Interviewer: Glycine, serine and threonine give a binder little hydrophobic surface to hold. How does a nanobody grip a site built around them, on a HicA family addiction module toxin from Cyanophyceae?

The target: MPKLPRISGSEAVKALGRMGFYLDRQTGSHAVLKKPLVNESEEPCGEVVCVVPLHRELKTGTLAGVLKQAQVNPEEFISNL

The starting nanobody: QVQLVESGGGVVQPGRSLRLSCAASGFDFNVFMMGWYRQAPGKQRELVASIVFDGSFTNYADSVKGRFTISRDNSKNTMYLQMNSLKPEDTAVYYCATGEGFYPGEPDYWGQGTQVTVSS

Folding the sequences together gives this model.
């Protein structure tokens, strides 16, 4: 895992939004984000779901777990901050 | 200690407006989903409106949609409910609420409530 910054959950939600995720719902202080997937024929083929704790500052281990759940390349995520 | 304090209730005629406030303390308001509930006499509490942490998404009960607007000011740790075109059916005690299991689960924390009475 590359060097991840200490960012807020809100900042992570916004960066993931730029990468095609949308807020599906919120439970307490946790945001559930989803991104629709399409196959090579541009047909829907499921979705990726991740949960972002909305802490003022995410520990880097927590952010790493979010990116793994989201199936997002960490370098690409950082470029969307 | 979590505290939620509602204000702004009162007695008004049908068709008038009221604005409720919920002052929050004792937790990080800026990251919690918040909700307004109401309970009319003899009825179960019902969710009236909810708002996500940054205000980007809101949800409303069908009975109030188009008439009520939920909002929040995270710099003041305060949530609001603007209630327009009030009807006698809106008469209830209104509560602000939140919690780690809210929503779809039940809120863990509730205010003491503020009475809204709509009558001629």
């Amino acid at each position: 895992m590359p060097k991840l910054p200490r960012i807020s959950g809100s900042e992570a939600v916004k960066a993931l939004g730029r990468m095609g995720f949308y807020l599906d719902r919120q439970t307490g202080s946790h945001a559930v984000l989803k991104k629709p997937l399409v196959n090579e024929s541009e047909e829907p083929c499921g979705e990726v779901v991740c949960v972002v704790p909305l802490h003022r500052e995410l520990k880097t281990g927590t952010l790493a777990g979010v990116l793994k759940q989201a199936q997002v390349n960490p370098e690409e995520f950082i470029s969307n901050l | 200690q979590v505290q939620l304090v509602e204000s702004g209730g009162g007695v008004v005629q049908p068709g008038r407006s009221l604005r409720l406030s919920c002052a929050a303390s004792g937790f990080d308001f800026n990251v919690f989903m918040m909700g307004w509930y109401r309970q009319a006499p003899g009825k179960q509490r019902e969710l009236v409106a909810s708002i996500v942490f940054d205000g980007s998404f809101t949800n409303y009960a069908d009975s109030v949609k188009g008439r009520f607007t939920i909002s929040r000011d995270n710099s003041k740790n305060t949530m609001y409910l603007q209630m327009n075109s009030l009807k006698p059916e809106d008469t209830a005690v209104y509560y602000c609420a939140t919690g780690e299991g809210f929503y779809p689960g039940e809120p863990d924390y509730w205010g003491q409530g503020t009475q809204v009475t709509v009558s001629s």

Designer: Largely through backbone hydrogen bonds along target residues Q26 to S29, with packing against its L23 and L54 and a salt bridge to its R56. All structures here are computed, and binding effects are predicted from them rather than measured. Numbering is sequential along each chain, not an antibody scheme.

Interviewer: Does E100R+F102W, in the binder's CDR3, weaken the interaction?

Designer: Yes, it is predicted to weaken greatly. Both original residues make backbone hydrogen bonds with target G28, and E100 also bonds to target S29. The variant has no reliable pose, and this pair alone cannot separate the two effects.

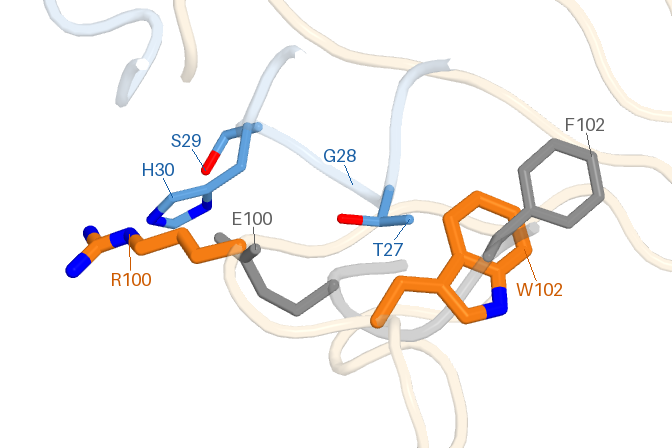
E100R+F102W beside target T27 to H30, with old side chains gray, new ones orange and target residues blue. The close-ups each come from a single predicted structure, whose polar contacts are dashed; the description keeps to bonds found in a majority of the models.

Interviewer: What's the likely effect of F32D?

Designer: Likely a large loss in binding. In CDR1, F32 lies against target G28 and S29. Aspartate probably covers that backbone poorly, and its charge is costly to bury.

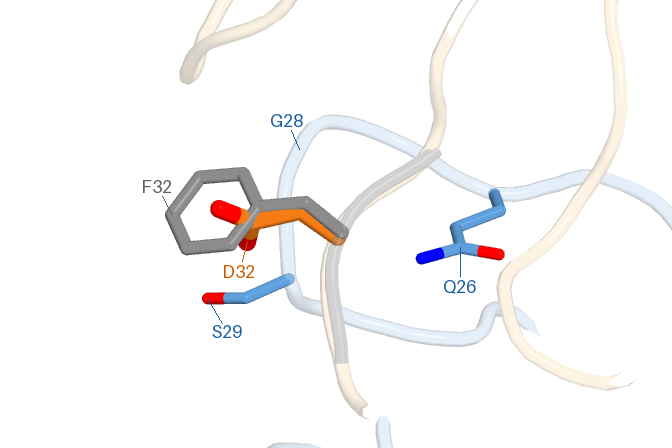
F32D overlaid on the earlier pose, near target Q26, G28 and S29.

Interviewer: Quick check on E100R alone: gain, loss, or wash?

Designer: A large predicted loss, even without F102W. E100 hydrogen-bonds to both the side chain and backbone of target S29. Arginine's side chain donates hydrogen bonds where glutamate's accepts them, so it probably cannot stand in.

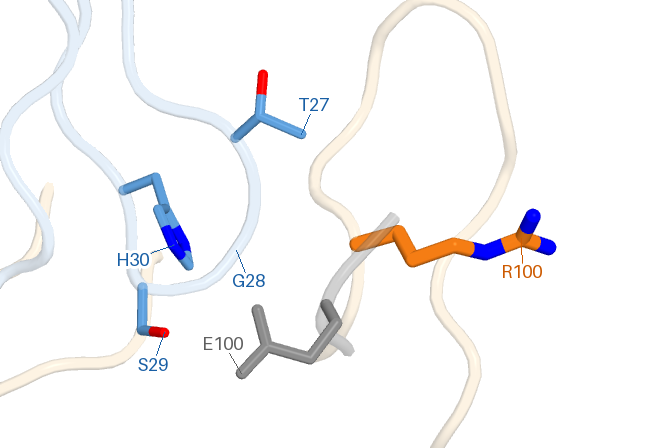
E100R overlaid on the earlier pose, near target T27 to H30.

Interviewer: Does P104G weaken the interaction?

Designer: Yes, the model shows a clear weakening, though less than the preceding ones. P104 in CDR3 only grazes target T27, so contacts explain little. Trading rigid proline for flexible glycine may loosen the loop.

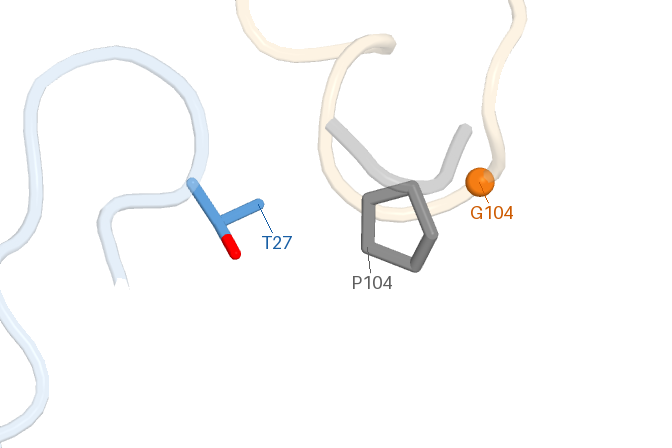
P104G overlaid on the earlier pose, near target T27.

Interviewer: What should we expect from Y103T?

Designer: A large expected loss. The hydrogen bond from Y103 to target T27 uses backbone, which threonine also has, so that contact doesn't explain it. Perhaps the ring supports the shape of CDR3.

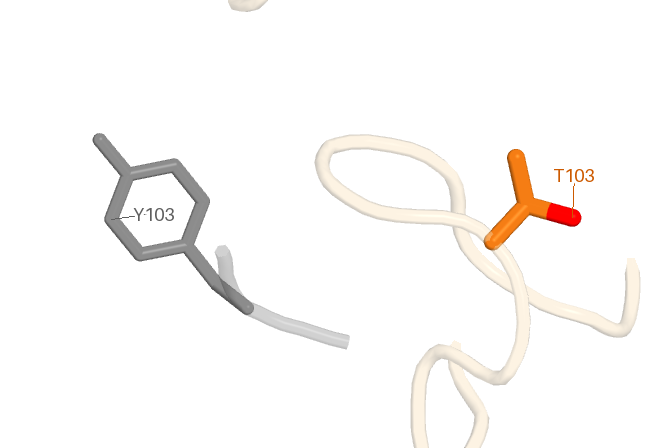
Y103T overlaid on the earlier pose, with no target residue close enough to draw.

Interviewer: V52A: gain, loss, or wash?

Designer: A steep computed loss. V52 in CDR2 nestles against target L23 and Q26. Alanine is probably too short to fill that space.

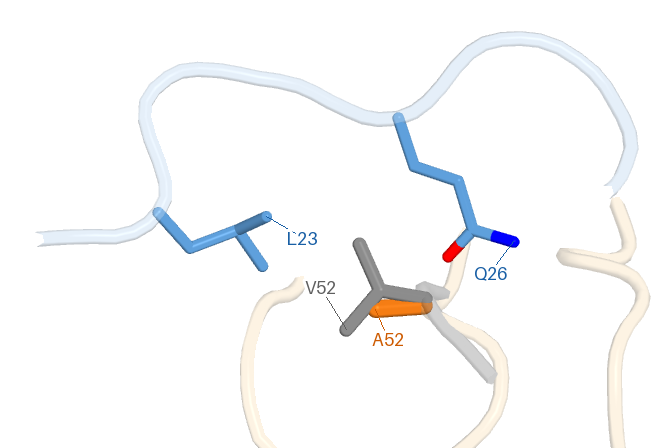
V52A overlaid on the earlier pose, near target L23 and Q26.

Interviewer: Does V31D loosen the binder's hold?

Designer: Yes, severely in the prediction. V31 in CDR1 touches target L54 while its backbone bonds to target Q26. A carboxylate is a poor neighbour for leucine, and may unsettle both contacts.

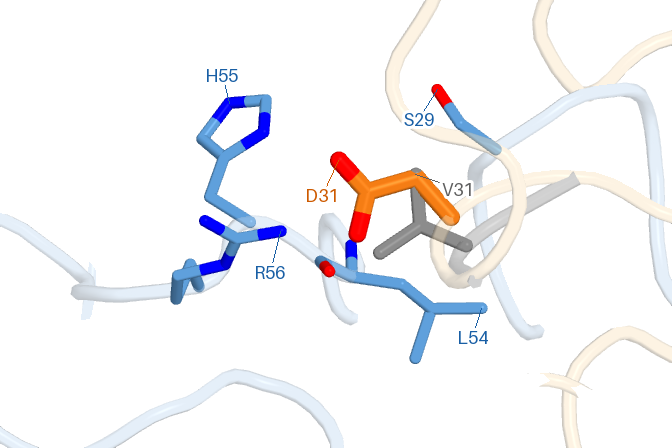
V31D overlaid on the earlier pose, near target S29, L54, H55 and R56.

Interviewer: What's the likely effect of F32D+G101T?

Designer: Likely a large loss. The ring covering target G28 and S29 goes again, while G101, which only skims target T27, gains a side chain. F32D alone already does badly, so we learn only that G101T doesn't rescue it.

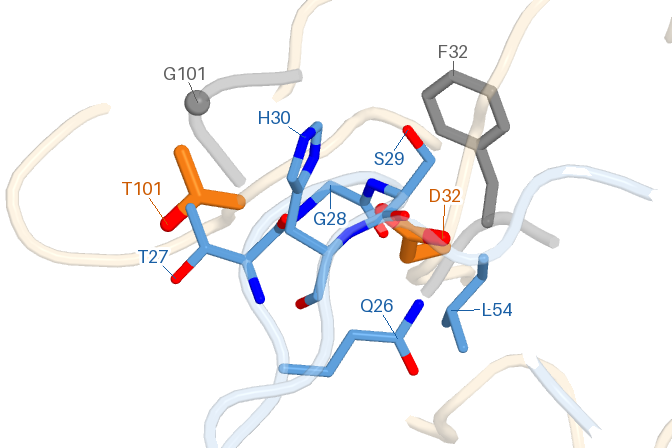
F32D+G101T overlaid on the earlier pose, near target Q26 to H30 and L54.

Interviewer: Quick check on D28N: gain, loss, or wash?

Designer: A large predicted loss. Binder D28, in CDR1, forms the salt bridge with target R56. Asparagine has nearly the same shape but is neutral, which suggests that the charge matters.

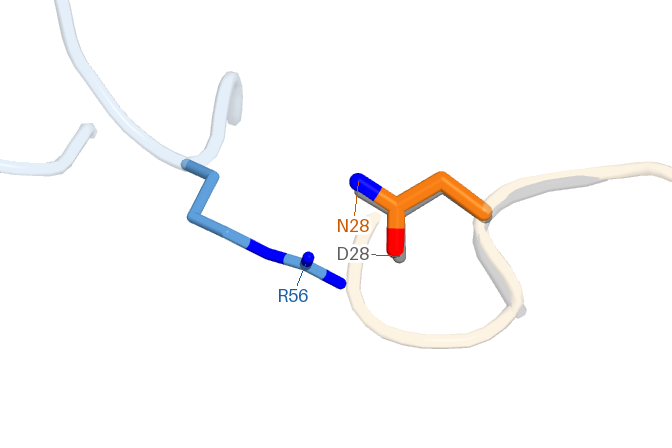
D28N overlaid on the earlier pose, near target R56.

Interviewer: Does F53G weaken the interaction?

Designer: Yes, modelled binding falls sharply. F53 in CDR2 spans target S10, Q26 and L54, and its backbone bonds to Q26. Glycine removes that broad packing surface and may let the backbone wander. None of the variants so far can be placed confidently, and the start remains the working design.

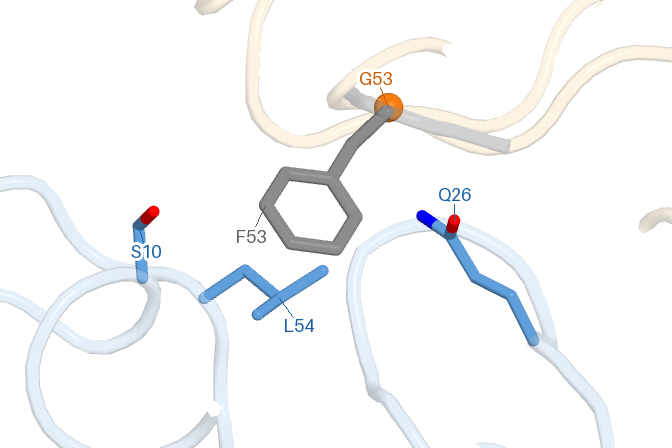
F53G overlaid on the earlier pose, near target S10, Q26 and L54.

Interviewer: What's the likely effect of F32M+M33L?

Designer: Likely a large gain in predicted binding, and this becomes the working design. M32 covers target G28 and S29 as phenylalanine does. L33 keeps methionine's packing against target Q26 and its backbone bond with G28. Since the partners are unchanged, they don't explain the gain. Flexible methionine may follow the target loop more closely, or leucine may steady CDR1, but neither mutation can be credited alone.

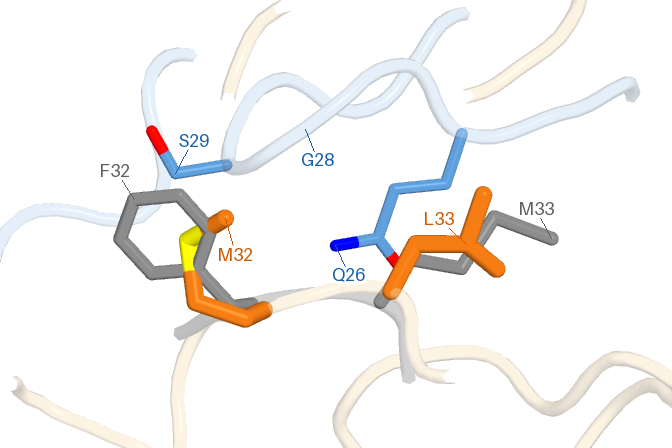
F32M+M33L beside target Q26, G28 and S29.

Interviewer: On that background, is D28Y+V31Y a gain, loss, or wash?

Designer: A large computed loss, with no dependable pose. One tyrosine removes the charge facing target R56. The other may crowd the spot where V31 now touches both S29 and L54 of the target. Either could be responsible.

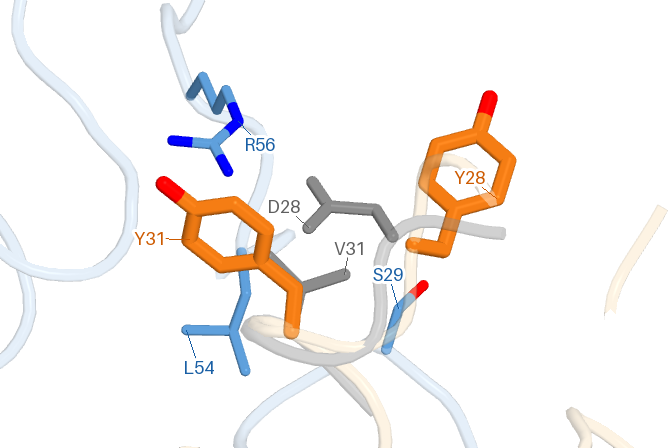
D28Y+V31Y overlaid on the earlier pose, near target S29, L54 and R56.

Interviewer: Does L33V+P104L weaken the interaction?

Designer: Yes, greatly in the model, and the placement becomes uncertain. Valine is shorter and branches nearer the backbone, so it may reach target Q26 poorly or disturb the bond with G28. But replacing the proline near target T27 could also contribute, as P104G suggests.

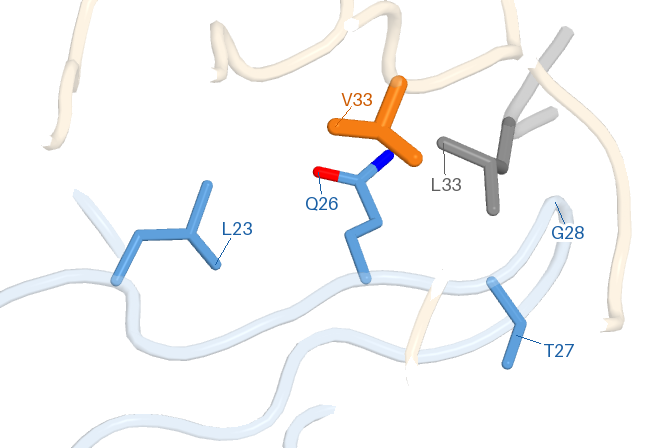
L33V beside target L23, Q26, T27 and G28.

Interviewer: What should we expect from M32H+F102H?

Designer: A large expected loss, with the new contacts unresolved. Histidine is more polar than methionine or phenylalanine, so it may cover target G28 and S29 less well from position 32, or disturb the backbone bond to G28 from position 102.

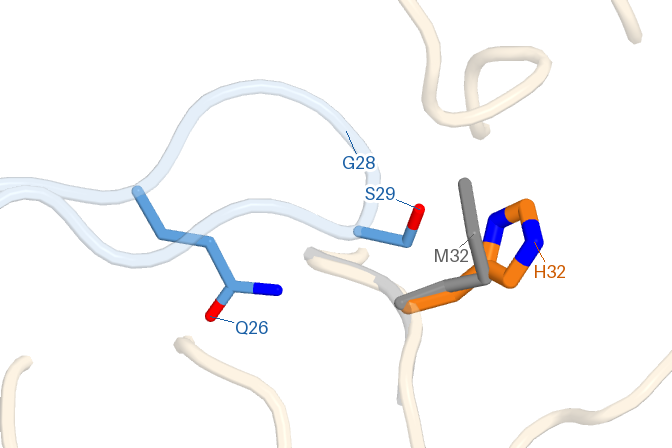
M32H overlaid on the earlier pose, near target Q26, G28 and S29.

Interviewer: D28T: gain, loss, or wash?

Designer: A large predicted loss, without a trustworthy pose. Threonine can hydrogen-bond but cannot form a salt bridge with target R56. Together with asparagine and tyrosine, it points to a need for negative charge here.

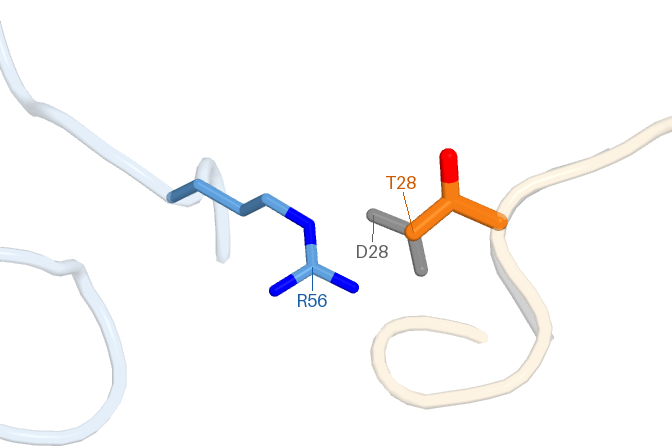
D28T overlaid on the earlier pose, near target R56.

Interviewer: Does V31L+P104R loosen the binder's hold?

Designer: Yes, computed binding drops steeply, and no clear arrangement emerges. Leucine stays nonpolar but may fit poorly where valine meets target S29 and L54. Arginine also displaces the CDR3 proline, so the cause is ambiguous.

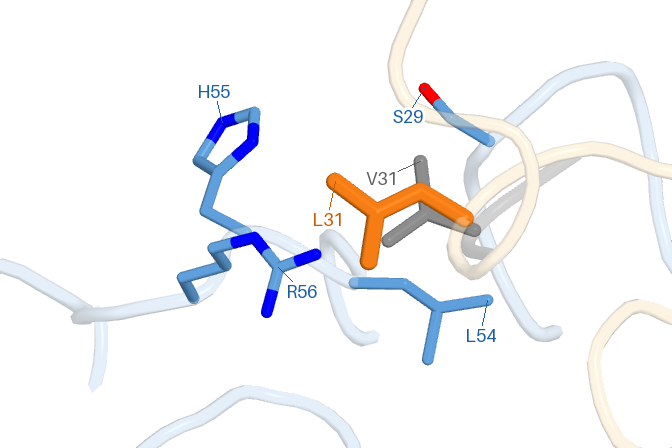
V31L overlaid on the earlier pose, near target S29, L54, H55 and R56.

Interviewer: What's the likely effect of V31L+E100R?

Designer: Likely a large loss, with the pose again in doubt. E100R removes the carboxylate facing target S29 and is harmful alone in the starting design. This therefore says little about leucine beside target L54.

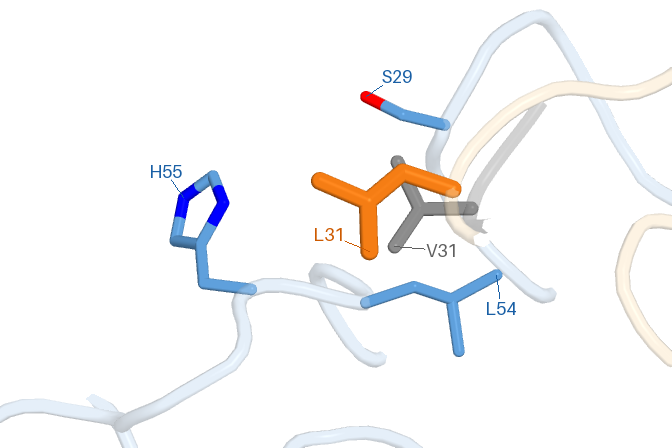
V31L overlaid on the earlier pose, near target S29, L54 and H55.

Interviewer: Quick check on F57Q: gain, loss, or wash?

Designer: A predicted gain, and it joins the working design. F57 in CDR2 only brushes target L23 and D24, whereas Q57 hydrogen-bonds to the backbone of L23. An amide probably suits this exposed stretch of strand better than a ring with little to lean on.

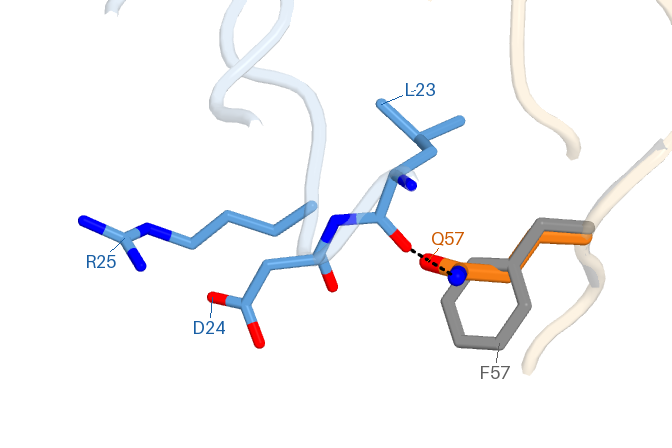
F57Q beside target L23, D24 and R25.

Interviewer: Which design comes out best overall?

Designer: The one carrying F32M+M33L+F57Q. It is predicted to bind far better than the start, though its modelled interface is only moderately confident.

Its sequence: QVQLVESGGGVVQPGRSLRLSCAASGFDFNVMLMGWYRQAPGKQRELVASIVFDGSQTNYADSVKGRFTISRDNSKNTMYLQMNSLKPEDTAVYYCATGEGFYPGEPDYWGQGTQVTVSS

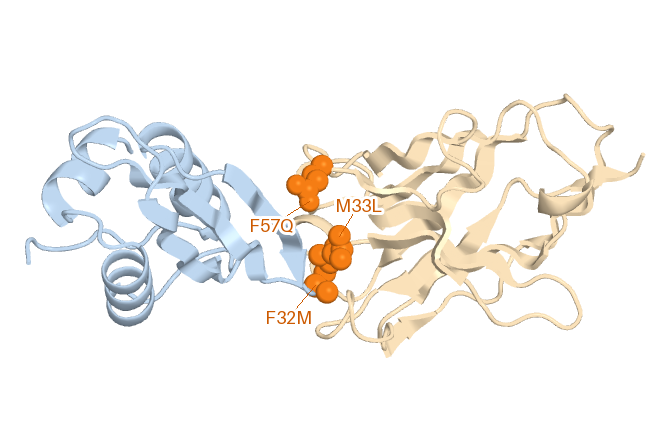
The final complex, with the target pale blue, the binder pale orange and the F32M+M33L+F57Q side chains as orange spheres.

Interviewer: So what does this target want from a binder?

Designer: The predictions favor backbone hydrogen bonds to target Q26, T27 and G28, surrounded by well-fitted nonpolar side chains. On the binder, that means compact valines at 31 and 52, methionine and leucine together at 32 and 33, and a broad ring at 53. Polar groups are favored where they have a partner: D28 for target R56, E100 for target S29, and Q57 for the backbone of target L23.

They also favor leaving F102, Y103 and P104 in place, although F102 is never changed alone. They argue against neutralizing binder position 28, reversing the charge at 100, putting aspartate at 31 or 32, and shrinking the packing side chains at 52 and 53.